Researcher: The target is the D-alanyl carrier protein of Streptococcus pneumoniae: MDIKSEVIEIIDELFMEDVSDMMDEDLFDAGVLDSMGTVELIVEIENRFDIRVPVTEFGRDDWNTANKIIAGIVELQNA

The starting binder is a nanobody: EVQLVESGGGLVQAGGSLRLSCVASGIDISDDEMAWYRQPPGNERDWVATIVGDYAVYADSVKGRFTVSRDNAKNTLYLQMNSLEPEDTATYYCWDYDNKIWGQGTLVTVSS

Backbone model:
Amino acid sequence: MDIKSEVIEIIDELFMEDVSDMMDEDLFDAGVLDSMGTVELIVEIENRFDIRVPVTEFGRDDWNTANKIIAGIVELQNA
Amino acid sequence: EVQLVESGGGLVQAGGSLRLSCVASGIDISDDEMAWYRQPPGNERDWVATIVGDYAVYADSVKGRFTVSRDNAKNTLYLQMNSLEPEDTATYYCWDYDNKIWGQGTLVTVSS
């Protein structure tokens, strides 16, 4: 399963939201994500992709859309 | 037929610039996750950059020197390469994560 499909699945599992047609929309403004949800999302991403997300480098604006999350995972996997 | 075709490679002196193009045919790459990879002579294919939507991430070795962009009207992915170094010498490939297709590659040679 590719990273894009996995990210869509994680968001649906955690937040009961299908983001497949809103990949560039701000997830906080859309009400999909909040501060606690961000913590849950990061933990699931770390486990699913076997990476470490440096929380000091990933503020709200860095991971506020599904496409930015995907790009961040790619960057971390190739670090 | 579905294909990705890279162009823009060539011989350039160190410190120079090149812009690579990757033109897609038979598929629409506008919303696709796309990447540039490179294969130095005698080495494995290395990740260079990935673009998701309009957001791009880069390998540390090219940050600040290379920029990925796309022109959806032309169904084309670009790699702007500035401040080129001999270590950037490689065959450059575009990759479409969504359709799982490689381009044929374009050779970049950076002379000292």
């Amino acid at each position: 399963m590719d990273i894009k499909s996995e990210v869509i699945e994680i968001i649906d599992e955690l937040f009961m939201e299908d983001v497949s047609d809103m990949m560039d929309e701000d997830l906080f403004d859309a009400g999909v994500l909040d501060s606690m949800g961000t913590v849950e999302l990061i933990v699931e991403i770390e486990n699913r992709f076997d990476i470490r997300v440096p929380v000091t480098e990933f503020g709200r604006d860095d991971w506020n859309t599904a496409n930015k999350i995907i790009a961040g995972i790619v960057e971390l996997q190739n670090a | 037929e579905v294909q990705l075709v890279e162009s823009g490679g060539g011989l350039v002196q160190a410190g120079g610039s090149l812009r690579l193009s990757c033109v897609a045919s038979g598929i629409d790459i506008s919303d696709d996750e796309m990447a540039w990879y490179r294969q130095p002579p005698g080495n494995e294919r290395d990740w260079v950059a990935t673009i998701v939507g309009d957001y791009a991430v880069y390998a540390d070795s090219v940050k600040g020197r290379f920029t990925v962009s796309r022109d959806n009207a032309k169904n084309t992915l670009y790699l702007q390469m500035n401040s080129l170094e001999p270590e950037d010498t490689a065959t450059y490939y575009c990759w479409d994560y969504d359709n799982k297709i490689w381009g044929q590659g374009t050779l970049v040679t950076v002379s000292s």

Where does it sit?

Modeller: On a mostly helical surface. Numbering runs sequentially along each chain, without an antibody scheme. The binder's CDR2 residues Thr50, Val52, Tyr55 and Val57, with framework Trp47, cover target Asn67, Lys68, Ile70, Ala71, Val74, Glu75 and Asn78. Binder Lys63 forms a salt bridge with target Glu75, and binder Asp98 another with target Lys4. All structures and binding effects here are computed, and would need confirming by experiment.

Researcher: What does E33N+Y97D do?

Modeller: The pair is predicted to be advantageous and becomes the incumbent, the best design so far, on which new mutations are made. In CDR1, Glu33 rests against target Ile70, whereas Asn33 only grazes Ile70 and Lys4. In CDR3, Tyr97 brushes target Asp2 and Val74, while Asp97 sits near Asp2, as binder Asp98 now does. Binder Asp31 gains a backbone hydrogen bond to target Lys4, which may help offset those like charges. This design alone cannot separate the two mutations.

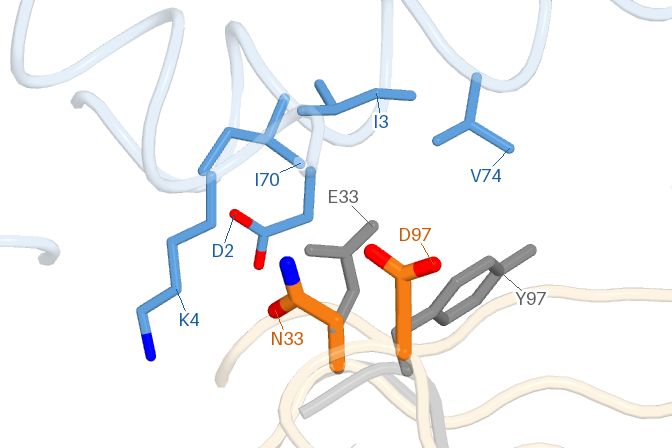
E33N+Y97D, with old side chains in gray, new ones in orange, and target Asp2, Ile3, Lys4, Ile70 and Val74 in blue. Each close-up shows one of several predicted models, with close polar atoms joined by dashes; the text counts only contacts that most of the models share.

Researcher: And Y55S, in CDR2?

Modeller: It is predicted to be severely damaging. Tyr55 lies against target Lys68 and Ala71, and with serine the binder cannot be placed reliably. Serine is probably too small to replace the ring's broad surface.

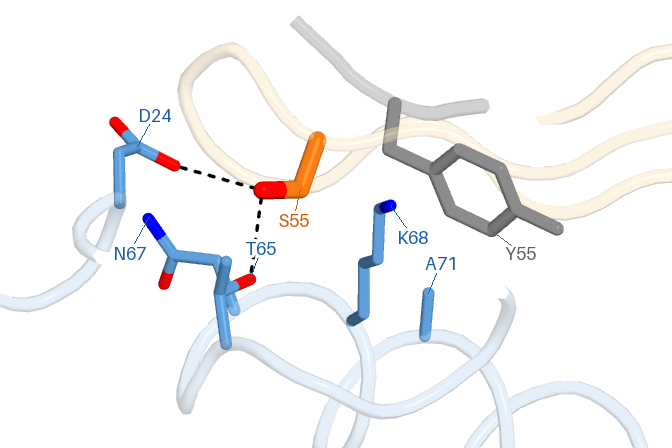
Y55S beside target Asn67, Lys68 and Ala71.

Researcher: What if D97Y restores the CDR3 tyrosine?

Modeller: That is predicted to be damaging. Tyr97 removes an acid from beside target Asp2 but only skims Val74, and binder Asp31 loses its hydrogen bond to target Lys4. Since Asn33 stays, this isolates a benefit of Asp97, perhaps in how the loops settle.

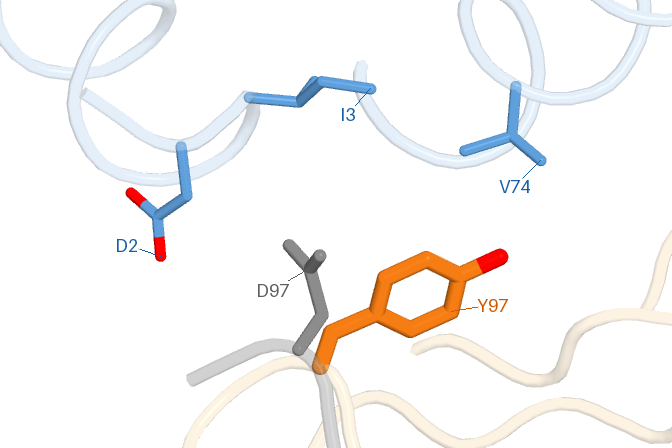
D97Y with target Asp2, Ile3 and Val74.

Researcher: How does V57S fare?

Modeller: The prediction is that it is damaging. Binder Val57 fits against target Ala71, Val74 and Glu75, while serine keeps only faint contact with Ala71 and Glu75. Binder Trp47 gains contact with target Glu75, and binder Asp97 meets target Ile3 and hydrogen-bonds to its backbone, but these gains apparently do not repay the lost nonpolar packing.

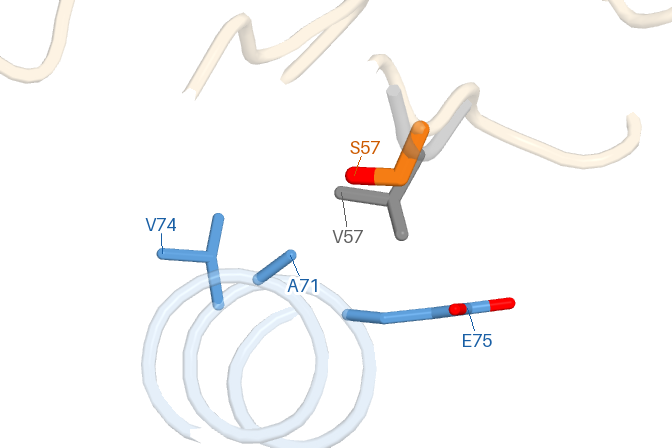
V57S facing target Ala71, Val74 and Glu75.

Researcher: What about N33D, in CDR1?

Modeller: It is predicted to be damaging. Asn33's light touch on target Lys4 and Ile70 gives way to no lasting contact. The side chains are similar in size, so the added negative charge is the likely cause.

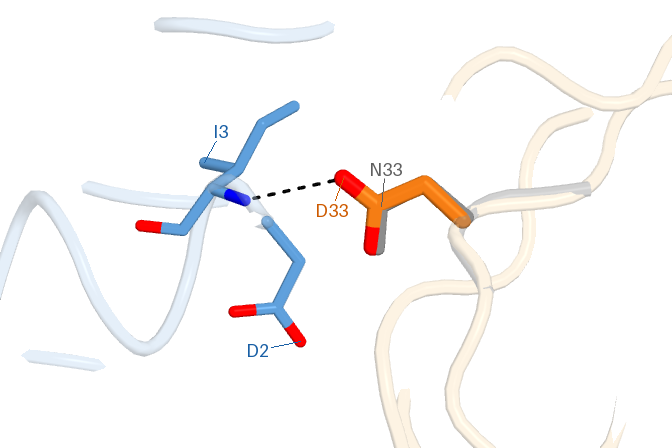
N33D with target Asp2 and Ile3, the old binder overlaid on the new pose.

Researcher: And a larger side chain, with V57Y?

Modeller: This design is predicted to be severely damaging, and has no dependable binding pose. Valine's place against target Ala71, Val74 and Glu75 may be too tight for a ring. Together with serine, this suggests a need for compact nonpolar bulk.

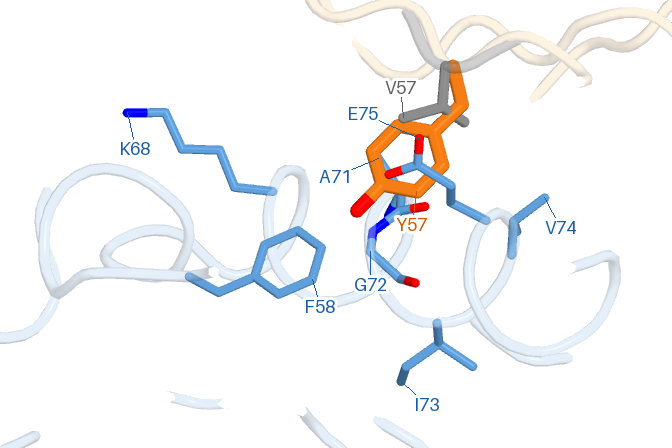
V57Y overlaid on the earlier pose, near target Ala71, Val74 and Glu75.

Researcher: What happens with G53T?

Modeller: It is predicted to be highly damaging. Gly53 in CDR2 just reaches target Asn67, and the threonine design finds no convincing placement. A side chain branched close to the backbone may distort a turn that glycine allows.

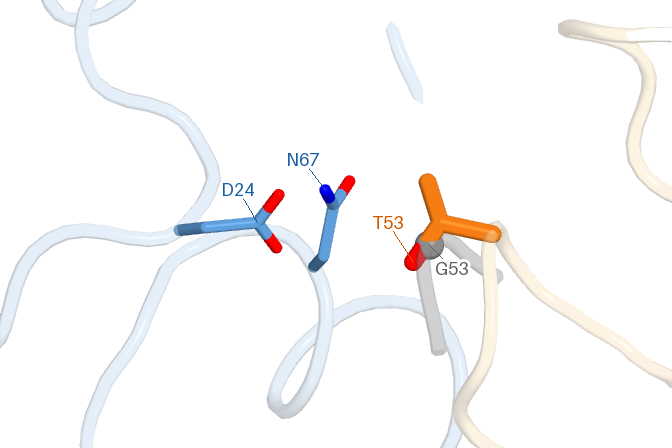
G53T near target Asp24 and Asn67.

Researcher: How about Y55R?

Modeller: Arginine is predicted to be severely damaging, leaving no trustworthy pose. It replaces the ring lying on target Lys68 and Ala71 with a flexible, positive side chain, which Lys68 could repel.

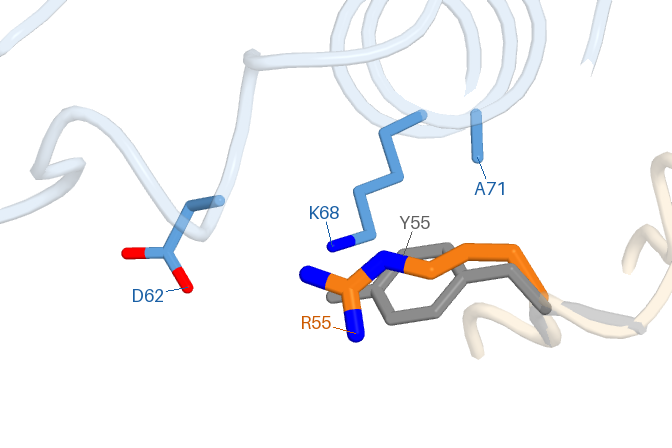
Y55R overlaid on the earlier pose, with target Asp62, Lys68 and Ala71.

Researcher: And S30D+V52L?

Modeller: Together they are predicted to be highly damaging, and the binder's position becomes uncertain. Ser30 in CDR1 has no persistent contact, while Val52 in CDR2 nestles among target Asn67, Ile70 and Ala71. Leucine may crowd that spot, but the added acid could also be responsible.

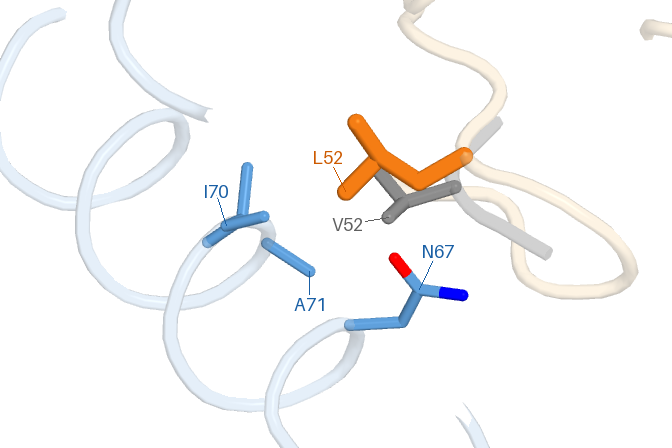
V52L among target Asn67, Ile70 and Ala71.

Researcher: What does D31G do?

Modeller: It is predicted to be tolerated, with essentially no change, so the incumbent keeps Asp31. Glycine makes the same backbone hydrogen bond to target Lys4, which suggests this CDR1 side chain matters little.

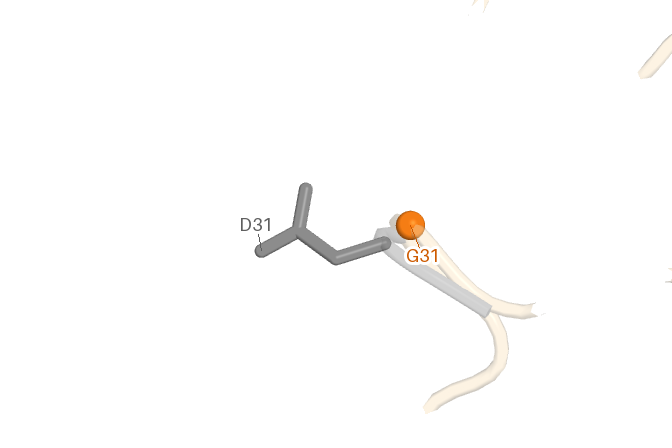
D31G, with no target residue close enough to draw.

Researcher: And G53Y+Y55H?

Modeller: The combination is predicted to be damaging. Binder Tyr53 presses against target Asp24 and Asn67, where glycine hardly reaches Asn67. Binder His55 keeps target Lys68 but exchanges Ala71 for Asn67. Losing the larger ring at 55 may outweigh the new contacts, though neither mutation is isolated. A pose survives, so size alone probably does not explain the Thr53 result.

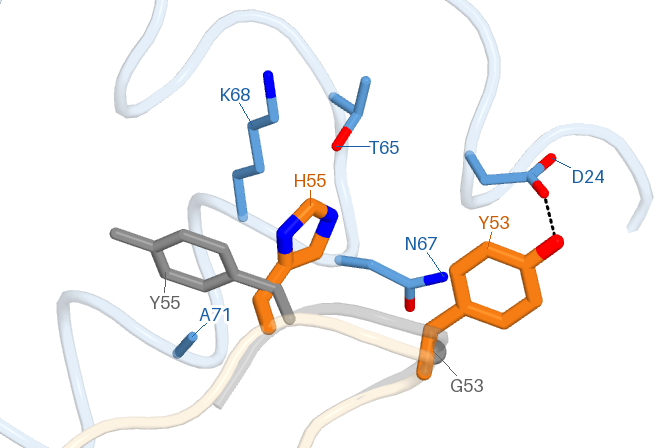
G53Y+Y55H with target Asp24, Asn67, Lys68 and Ala71.

Researcher: What about D98E, in CDR3?

Modeller: This is predicted to be advantageous, and Glu98 joins the incumbent. Like aspartate, it forms a salt bridge with target Lys4 and lies near the negative Asp2, but it also packs against both, plausibly thanks to its extra methylene. Binder Asp97 gains a hydrogen bond to the backbone of target Ile3, and binder Lys100 now meets target Asp2.

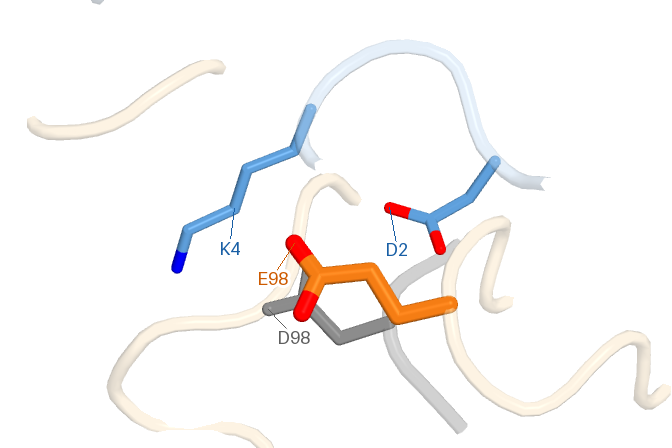
D98E beside target Asp2 and Lys4.

Researcher: How does D97Y fare in this background?

Modeller: Again it is predicted to be damaging. Tyrosine gives up the hydrogen bond to target Ile3 for a glancing contact with Val74. Binder Asp31 loses its bond to target Lys4, and binder Glu98 its packing on target Asp2 and Lys4. Asp97 seems to help seat both loops.

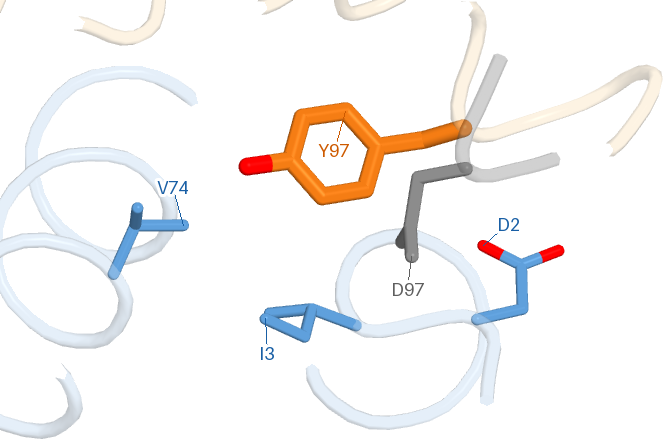
D97Y near target Asp2, Ile3 and Val74.

Researcher: And K100Q, further along CDR3?

Modeller: Predicted to be advantageous, it is carried into the incumbent. Gln100 touches target Asp2 more lightly than lysine does, binder Asp97 now rests against that aspartate, and binder Glu98 loses its salt bridge with target Lys4. These contacts do not readily explain the gain.

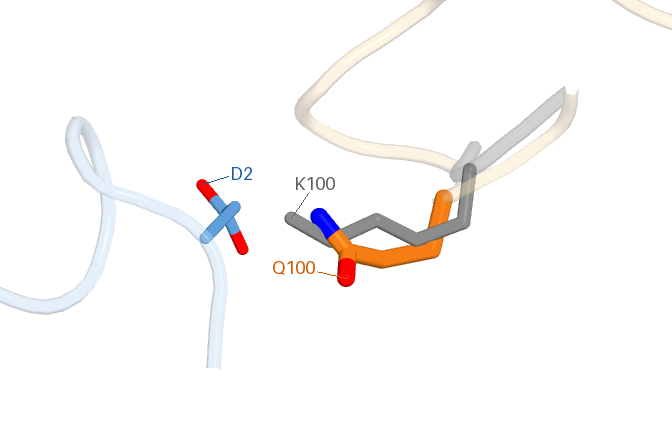
K100Q beside target Asp2.

Researcher: What if E98D shortens the acid again?

Modeller: That is predicted to be tolerated, about level with the incumbent, which keeps Glu98. Asp98 stops packing against target Asp2, stays against Lys4 and recovers the salt bridge with it. With binder Gln100 present, the exchange appears even.

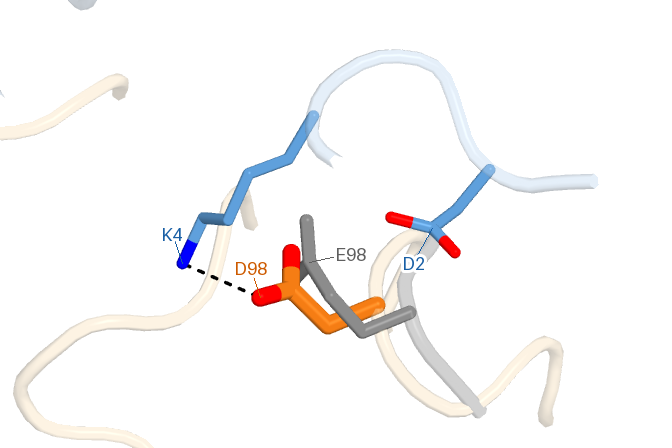
E98D with target Asp2 and Lys4.

Researcher: And D31N+E98D?

Modeller: The pair is predicted to be tolerated, making no real difference, and the incumbent stays. Binder Asn31 retains the backbone hydrogen bond to target Lys4, while binder Asp98 again trades packing on target Asp2 for the salt bridge.

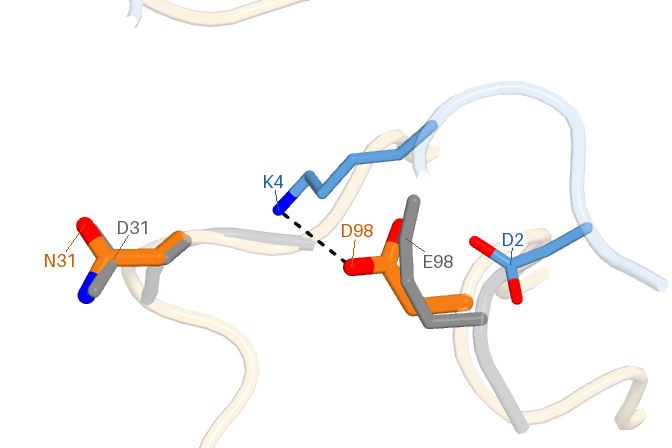
D31N+E98D near target Asp2 and Lys4.

Researcher: What does T50P do?

Modeller: It is predicted to be severely damaging. Binder Thr50 leans on target Val74, and no credible pose emerges with proline. Proline restricts the backbone and lacks an amide hydrogen, so it may disrupt the strand leading into the CDR2 turn.

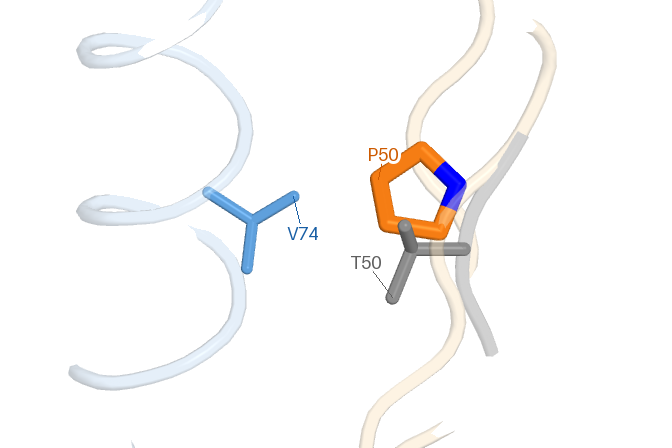
T50P overlaid on the earlier pose, beside target Val74.

Researcher: Which design is best overall?

Modeller: E33N+Y97D+D98E+K100Q, which is predicted to be far better than the start, with moderate confidence in its interface. Its sequence is: EVQLVESGGGLVQAGGSLRLSCVASGIDISDDNMAWYRQPPGNERDWVATIVGDYAVYADSVKGRFTVSRDNAKNTLYLQMNSLEPEDTATYYCWDDENQIWGQGTLVTVSS

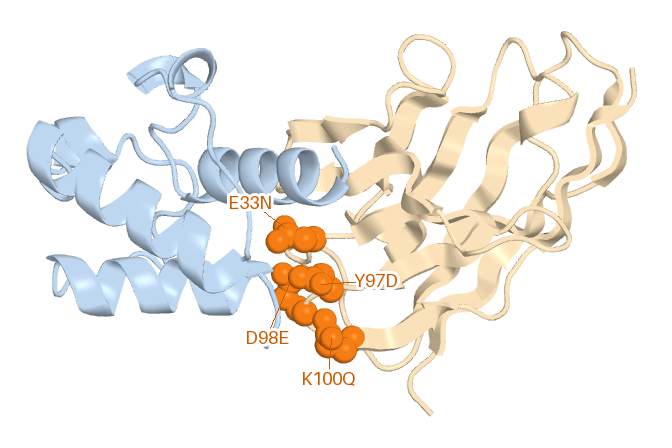
The final complex, with the target pale blue, the binder pale orange and side chains that differ from the start as orange spheres.

Researcher: So what does this target want from a binder?

Modeller: The predictions favor close packing along the target's Asn67 to Asn78 helix. The binder supplies it through aromatic Tyr55, compact Val57 and Val52, Thr50 and Trp47, with Lys63 pairing with target Glu75. Support is clearest for Tyr55 and Val57, since Val52 changes only in a pair and Trp47 and Lys63 never change.

Opposite target Asp2, Ile3 and Lys4, they favor binder Asp97 over tyrosine despite the nearby like charge, and Gln100 over lysine, with either acid then serving at 98. Binder position 33 prefers neutral asparagine to aspartate, while 31 bonds through its backbone and accepts glycine or asparagine. They argue against serine or arginine at binder position 55, serine or tyrosine at 57, threonine at 53 and proline at 50.